# An antibody against a helical face of an MmcQ/YjbR family protein

The surface this antibody Fv covers, on an MmcQ/YjbR family DNA-binding protein, is mostly helical. It combines hydrophobic patches with a run of acidic residues, bordered by loops and several arginines.

Target sequence: MADDVDAIFQRLKRLTAEAGLPDVEESTSYGNPALKVGGKSFVAVKNAETIVISISLDDKEHLLEMAPDVYFQTDHYVGWPHLPVRAAVIGDEELRLRLIGAWLFRAPKKLAAGFKDQARS

Starting antibody: VH: QVQLVQSGAEVKKPGSSVKVSCKASGGSPKFISYHWVRQAPGQGLEWMGGILAVYGIADYNQRFKGRVTITADESTSTAYMELSSLRSEDTAVYYCARKYILGNDPRGLDYWGQGTLVTVSS VL: DIVMTQTPLSLSVTPGQPASISCRSSQSLVGSSGKTFLHWYLQKPGQSPQLLIYFVSNRASGVPDRFSGSGSGTDFTLKISRVEAEDVGVYYCMQFSSNSITFGQGTKLEIK

Modelled complex:
């Protein structure tokens, strides 16, 4: 169980590095491993089964509708810009995209703009 | 069912630019990537680049460095590829293709446009 | 960059006979999830490419069961158990790991 949480967190660190996301810091959120940018957590490992990402309410609604086998919601998260993800179900390609989105959601505007400009060149 | 419809054929002079459009229908435009693949006469397929439509983030084949720009307009479900500083070697059919990125089963480039012939000649 | 190498580049087959096309990648296509990001496309004369096989061995919708894919790591094979006239065209292997896409050179299949 603790080893599974650590494995998921190493997966998150690897994928954020592969995506080239700048200024990512390791942290904790309510005792859980988390990654943050600009002082704000954008992803955390809630338990051995669940990753929680930061996301707009609009994108969250779309993902819940289109991919309920991967994404889910408990009453705790209703109305909040946080989306539980089934760690064992989501593939690395999709998770990397969600990490980019989560990082963009929380990153300072200048940093996010710089990242988008560099990706386009 | 998803369809990708591309803009029509173009004839261009060396040194000019071309912008090809690709309009998608059906499915969710937020969670796809558009990719551009070209094929010179009698030759194979060459990936030029792609864009994550929801984030506006593009990746390019370095062989086209600085000459290709890929964009997307989510409101119209349309992707664009602009190739600048055209040479005769850029004469090719330019395809757009979609990569569906939801769920655990992204199946490569599953839908392709009809192709757009771009002819570069003086 | 991942280089994809196909052999043969051209293949002429008597109708009803089998055909086999090889694809080799310059590095492993196995992702951390255990999936292998290798796909096959067929471009029939005058048409856009169409997805034939995804993730090494899964047939796309509408693809006859005479088509099969196999392989692992860096070495992959597309087989046609009994070639039919409608199978003519150019076959491409493709990888799409890490937001990079590379095609093989293509294998032209003809009926003799």

All structures and binding effects here are computed, and would need confirming by experiment. Numbering is sequential along each chain. Antibody residues are marked heavy or light, and unmarked residues belong to the target. Each mutant is compared with the incumbent, the best design so far.

## CDR-L3 and CDR-H3 beside E93 and M66

The first mutant changes F to P at light position 96, where the ring grazes E93. The replacement seems not to matter for predicted binding, and the incumbent stays. Proline makes no lasting target contact, suggesting that the ring contributes little in this setting.

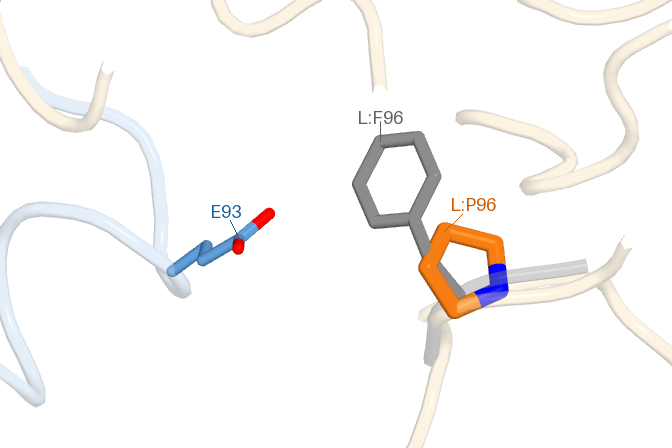
F to P at light position 96 beside E93, with the old side chain gray, the new one orange and target residues blue. Each close-up shows one of several predicted models, with close polar atoms joined by dashes; a bond that most other predictions lack is treated as absent in the text.

Next is Y to W at heavy position 100, where tyrosine just reaches M66. Engineered into the incumbent, it preserves modelled binding and is not kept. Tryptophan rests more fully against M66, apparently to little benefit.

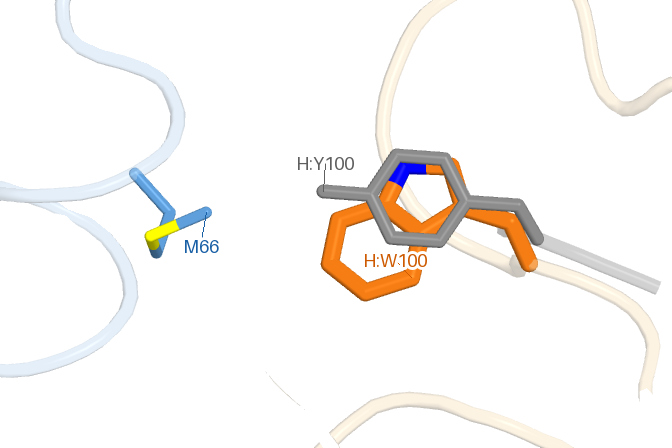
Y to W at heavy position 100, with M66.

## CDR-H2 and CDR-H3 around L104, F115 and E94

One mutant pairs I to S at heavy position 57 with G to N at heavy position 103. The isoleucine lies against F115, and the glycine backbone hydrogen-bonds to E94. The pair behaves as a severely compromised binder in the prediction. No reliable bound arrangement emerges, and either replacement could be responsible.

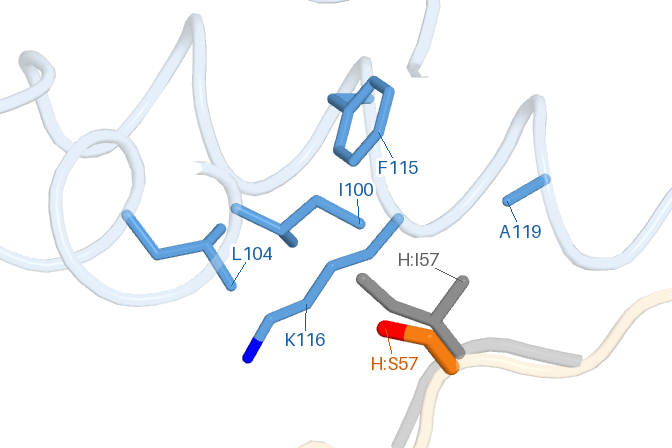
I to S at heavy position 57, laid onto the incumbent's pose near L104 and F115.

Y to F at heavy position 55 removes the hydroxyl from a ring that sits against G101 and L104. The short version: much worse predicted binding. The antibody can no longer be placed with confidence. The tyrosine's contacts include no hydrogen bond, so they do not explain the loss.

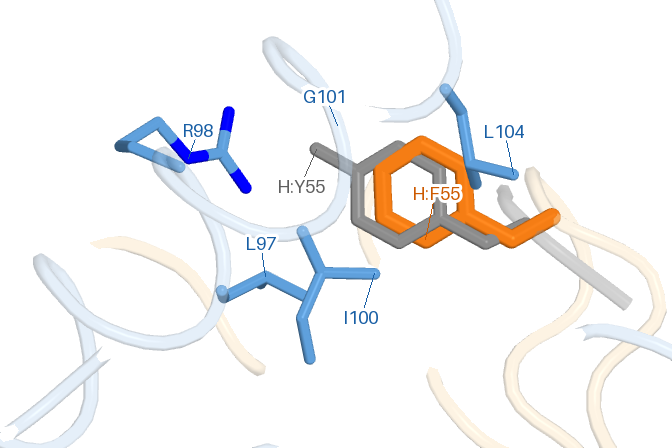
Y to F at heavy position 55, with L97, G101 and L104.

Y to L at heavy position 55 exchanges the same ring for a branched aliphatic side chain. With this replacement, the modelled complex stays about as stable as before, and the incumbent remains. The antibody sits differently, however, with the leucine backbone hydrogen-bonding to R120. That rearrangement may compensate for losing tyrosine, so leucine need not suit the original site.

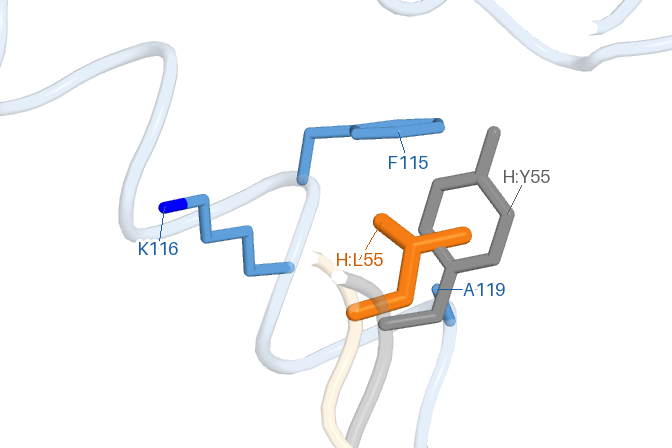
Y to L at heavy position 55, with the incumbent laid onto the new pose near F115, K116 and A119.

Y to S at heavy position 55 comes with Y to V at heavy position 100, removing the rings beside L104 and M66 respectively. The combination seems to hurt predicted binding badly. Without a dependable pose, the effects cannot be separated, though serine offers little hydrophobic surface.

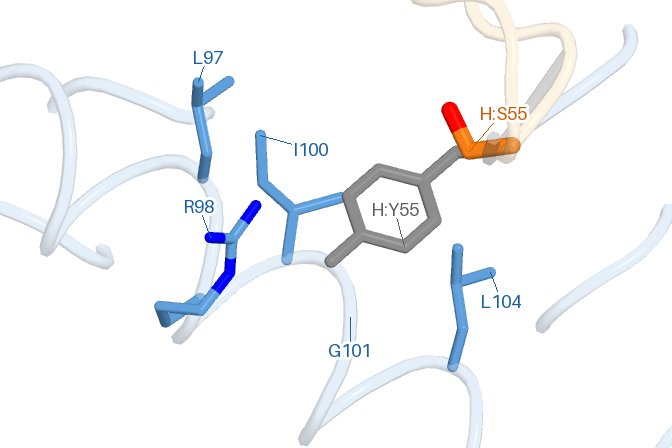
Y to S at heavy position 55, laid onto the incumbent's pose near G101 and L104.

G to D at heavy position 103 alters only the residue whose backbone bonds to E94. Built into the incumbent, it greatly loosens computed binding and leaves the pose uncertain. A carboxylate may be repelled by D92, E93 and E94, and the loop may also need glycine's small size or backbone freedom.

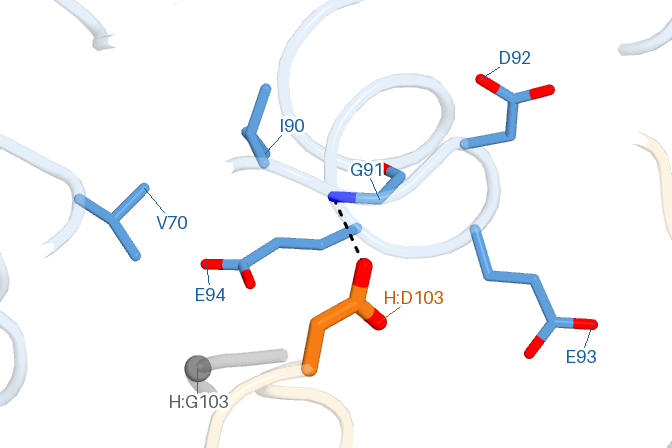
G to D at heavy position 103, with V70, D92, E93 and E94.

I to V at heavy position 57 shortens the side chain on F115, while S to A at light position 33 changes a residue with no stable contact. This mutant behaves as an improved binder in the prediction and becomes the incumbent. Valine still meets F115, and alanine brushes V89 and G91. Either small hydrophobic adjustment could account for the gain.

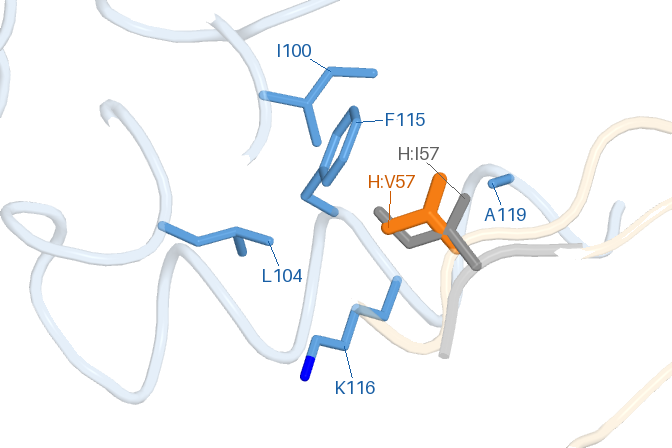
I to V at heavy position 57, with I100, L104 and F115.

## CDR-H1 against H62 and L63

F to Y at heavy position 31 accompanies S to T at light position 97. The phenylalanine nestles among D59, H62, L63 and R98, while the serine has no consistent partner. In short, binding is expected to worsen. Tyrosine retains only H62, and threonine gains nothing. Heavy K30 loses its D58 salt bridge and H62 packing, and light S32 loses its bond to the D92 backbone. The added hydroxyl may fit poorly, although it is not tested alone.

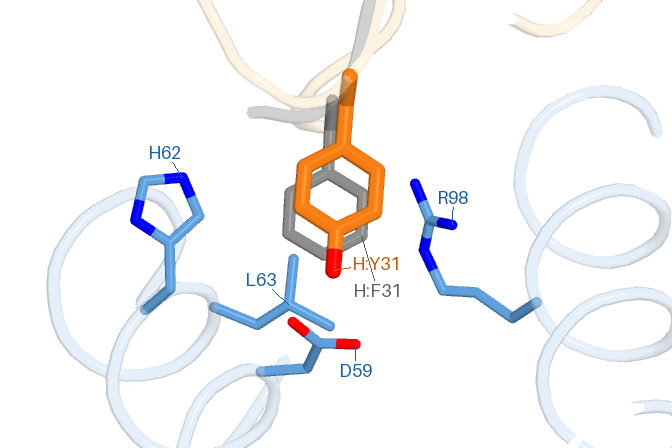
F to Y at heavy position 31, with D59, H62, L63 and R98.

## Light and heavy loops along the helix from D92

F to L at light position 37 replaces a CDR-L1 ring that skims E93. Owing to this replacement, the modelled complex weakens. Leucine makes no steady contact, though losing so faint a touch hardly explains the result.

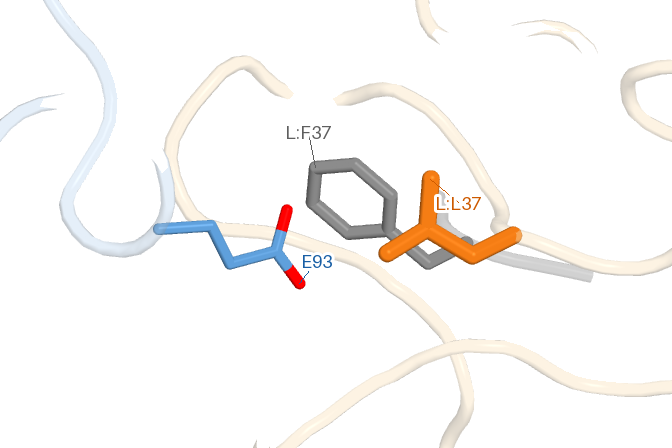
F to L at light position 37, with E93.

Another mutant combines G to D at light position 31, F to L at light position 37 and S to D at light position 98. The glycine has no regular partner, the phenylalanine skims E93, and the serine packs against and hydrogen-bonds to R96. Together they seem to help predicted binding, and all three enter the incumbent.

Light D31 now touches D92 and hydrogen-bonds to its backbone despite their like charges, while the other two lack stable contacts. Heavy F31 and heavy Y55 gain packing against L97, and heavy I101 against E94. Heavy K30 lets go of D58 and H62, and light S32 of the D92 backbone. Since the leucine alone is unfavorable, the benefit probably involves one or both aspartates.

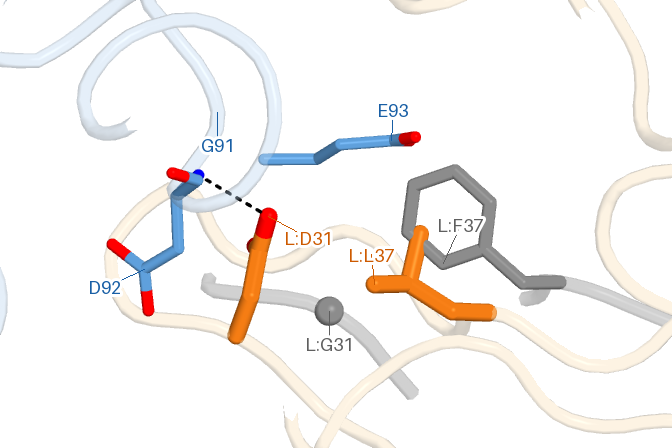
G to D at light position 31 and F to L at light position 37, with G91, D92 and E93.

Next come Y to N at heavy position 55, G to Y at heavy position 56 and G to A at heavy position 103. Heavy Y55 covers L97, G101 and L104, heavy G56 has no persistent contact, and heavy G103 bonds to E94. Introduced into the incumbent, they sharply loosen predicted binding. No trustworthy pose results, which fits the sensitivity of heavy positions 55 and 103 without singling out a cause.

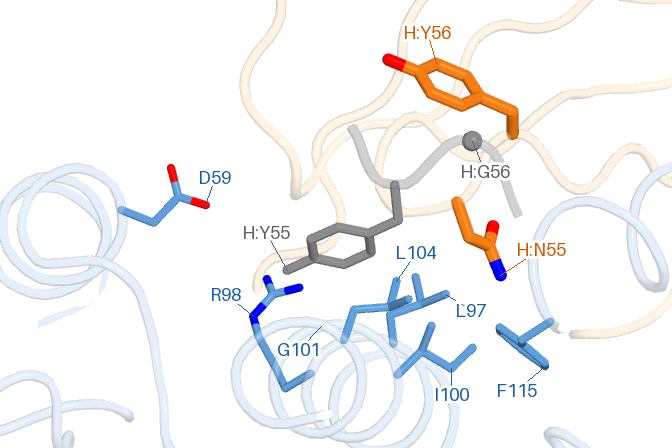
Y to N at heavy position 55 and G to Y at heavy position 56, with L97, G101, L104 and F115.

F to P at light position 96 returns, with the ring now resting against E93. This mutant is predicted to behave as an improved binder and becomes the incumbent. Proline also rests against E93, so the contacts offer no clear reason. Because the same replacement is neutral in the starting design, its value probably depends on the intervening changes.

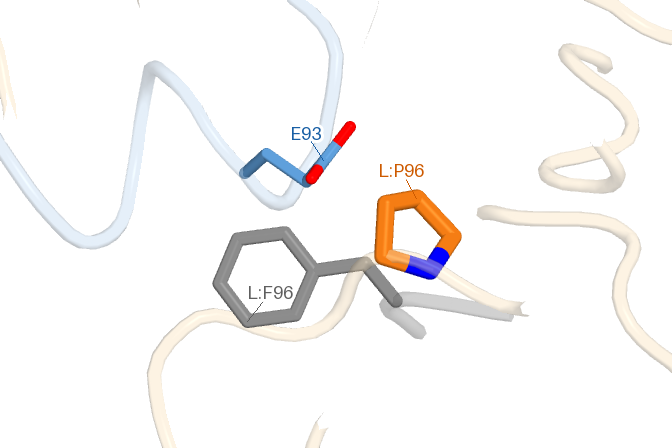
F to P at light position 96, with E93.

## CDR-H1 and CDR-H3 between L63 and E94

I to V at heavy position 32, P to S at heavy position 106 and S to Y at light position 97 all change residues without lasting target contacts. The short version: better computed binding, and all three are carried forward. Only the new serine reaches the target, grazing E94. Heavy F31 and heavy Y55 lose L97, and heavy D59 loses a salt bridge with R96. These contacts do not explain the gain, which might reflect loop shape.

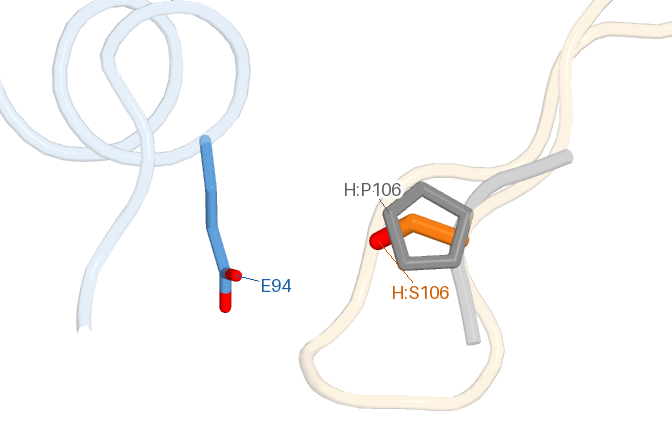
P to S at heavy position 106, with E94.

L to I at heavy position 102 joins S to P at heavy position 106 and D to P at light position 31. The leucine lies on M66 and A67, the serine grazes E94, and the aspartate bonds to the D92 backbone. Owing to these replacements, the predicted complex weakens.

Isoleucine shifts to L63 and M66, heavy P106 brushes E93, and light P31 touches D92 without the hydrogen bond. Heavy I101 trades E93 and E94 for L97 and a backbone bond to R98, light A33 gains a backbone bond with D92, and heavy N104 loses its bond to D69. The new interactions apparently do not repay the losses.

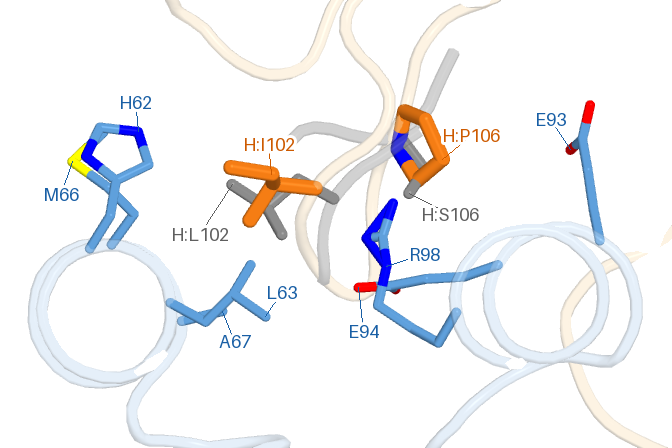
L to I at heavy position 102 and S to P at heavy position 106, with L63, M66, A67, E93 and E94.

F to M at heavy position 31 comes with G to L at heavy position 103 and D to P at light position 31. The old residues meet the patch around H62 and L63, E94, and D92 respectively. The set seems to hurt modelled binding greatly.

Methionine keeps D59, H62 and L63 but misses R98, and proline again lacks the D92 hydrogen bond. Leucine keeps the E94 bond and adds A67 and V70. Heavy Y55 and heavy I101 gain bonds to R98, but heavy N104 loses D69, light S32 loses R11 and light K35 loses G91. Bulk at heavy position 103 may displace neighboring loops, though no replacement is isolated.

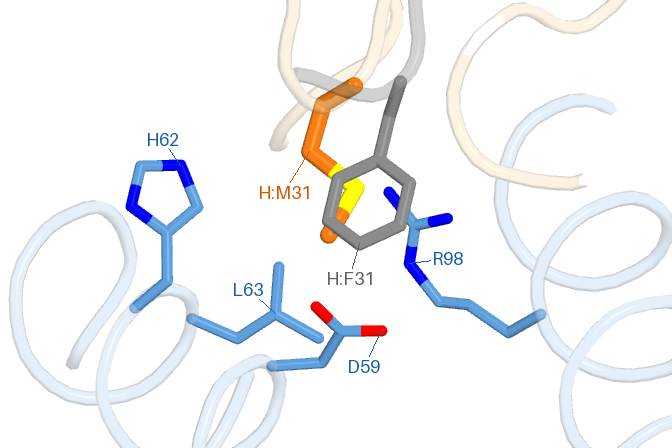
F to M at heavy position 31, with D59, H62, L63 and R98.

## The whole interface

The best design is the incumbent formed when heavy V32, heavy S106 and light Y97 are added. It also carries heavy V57 and light A33, D31, L37, D98 and P96. It is predicted to bind far better than the start, with a confidently modelled interface.

Its sequence: VH: QVQLVQSGAEVKKPGSSVKVSCKASGGSPKFVSYHWVRQAPGQGLEWMGGILAVYGVADYNQRFKGRVTITADESTSTAYMELSSLRSEDTAVYYCARKYILGNDSRGLDYWGQGTLVTVSS VL: DIVMTQTPLSLSVTPGQPASISCRSSQSLVDSAGKTLLHWYLQKPGQSPQLLIYFVSNRASGVPDRFSGSGSGTDFTLKISRVEAEDVGVYYCMQPYDNSITFGQGTKLEIK

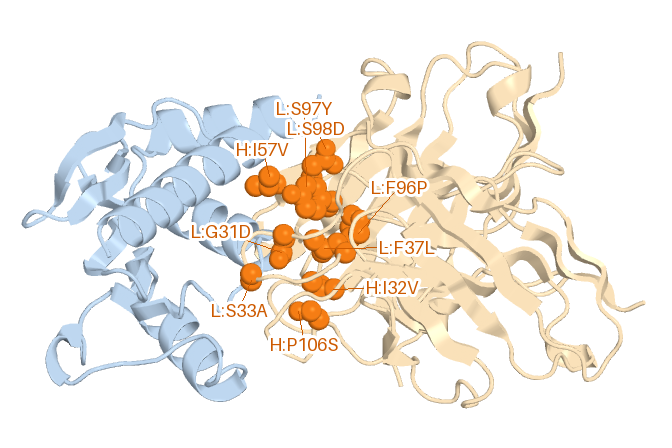
The whole complex, with the target pale blue, the antibody pale orange and side chains that differ from the start as orange spheres.

The predictions favor hydrophobic cover on the helices: heavy F31 at H62 and L63, heavy L102 at M66 and A67, heavy L52 at L97, heavy Y55 at G101 and L104, and heavy V57 at F115. Around the acidic residues they favor well-placed polar groups. Heavy K30 and heavy K99 form salt bridges with D59 and E93, heavy N104 and the heavy G103 backbone bond to D69 and E94, and light D31 and light S32 bond to D92. Light L37 and light P96 pack against E93, but appear in improved designs only alongside other replacements.

The predictions argue most strongly against a side chain at heavy position 103, since every mutant carrying one fares far worse, although only aspartate is tested alone. They also favor leaving the aromatic residues at heavy positions 31 and 55 as they are, because even mutants that add or remove a hydroxyl there lose predicted binding.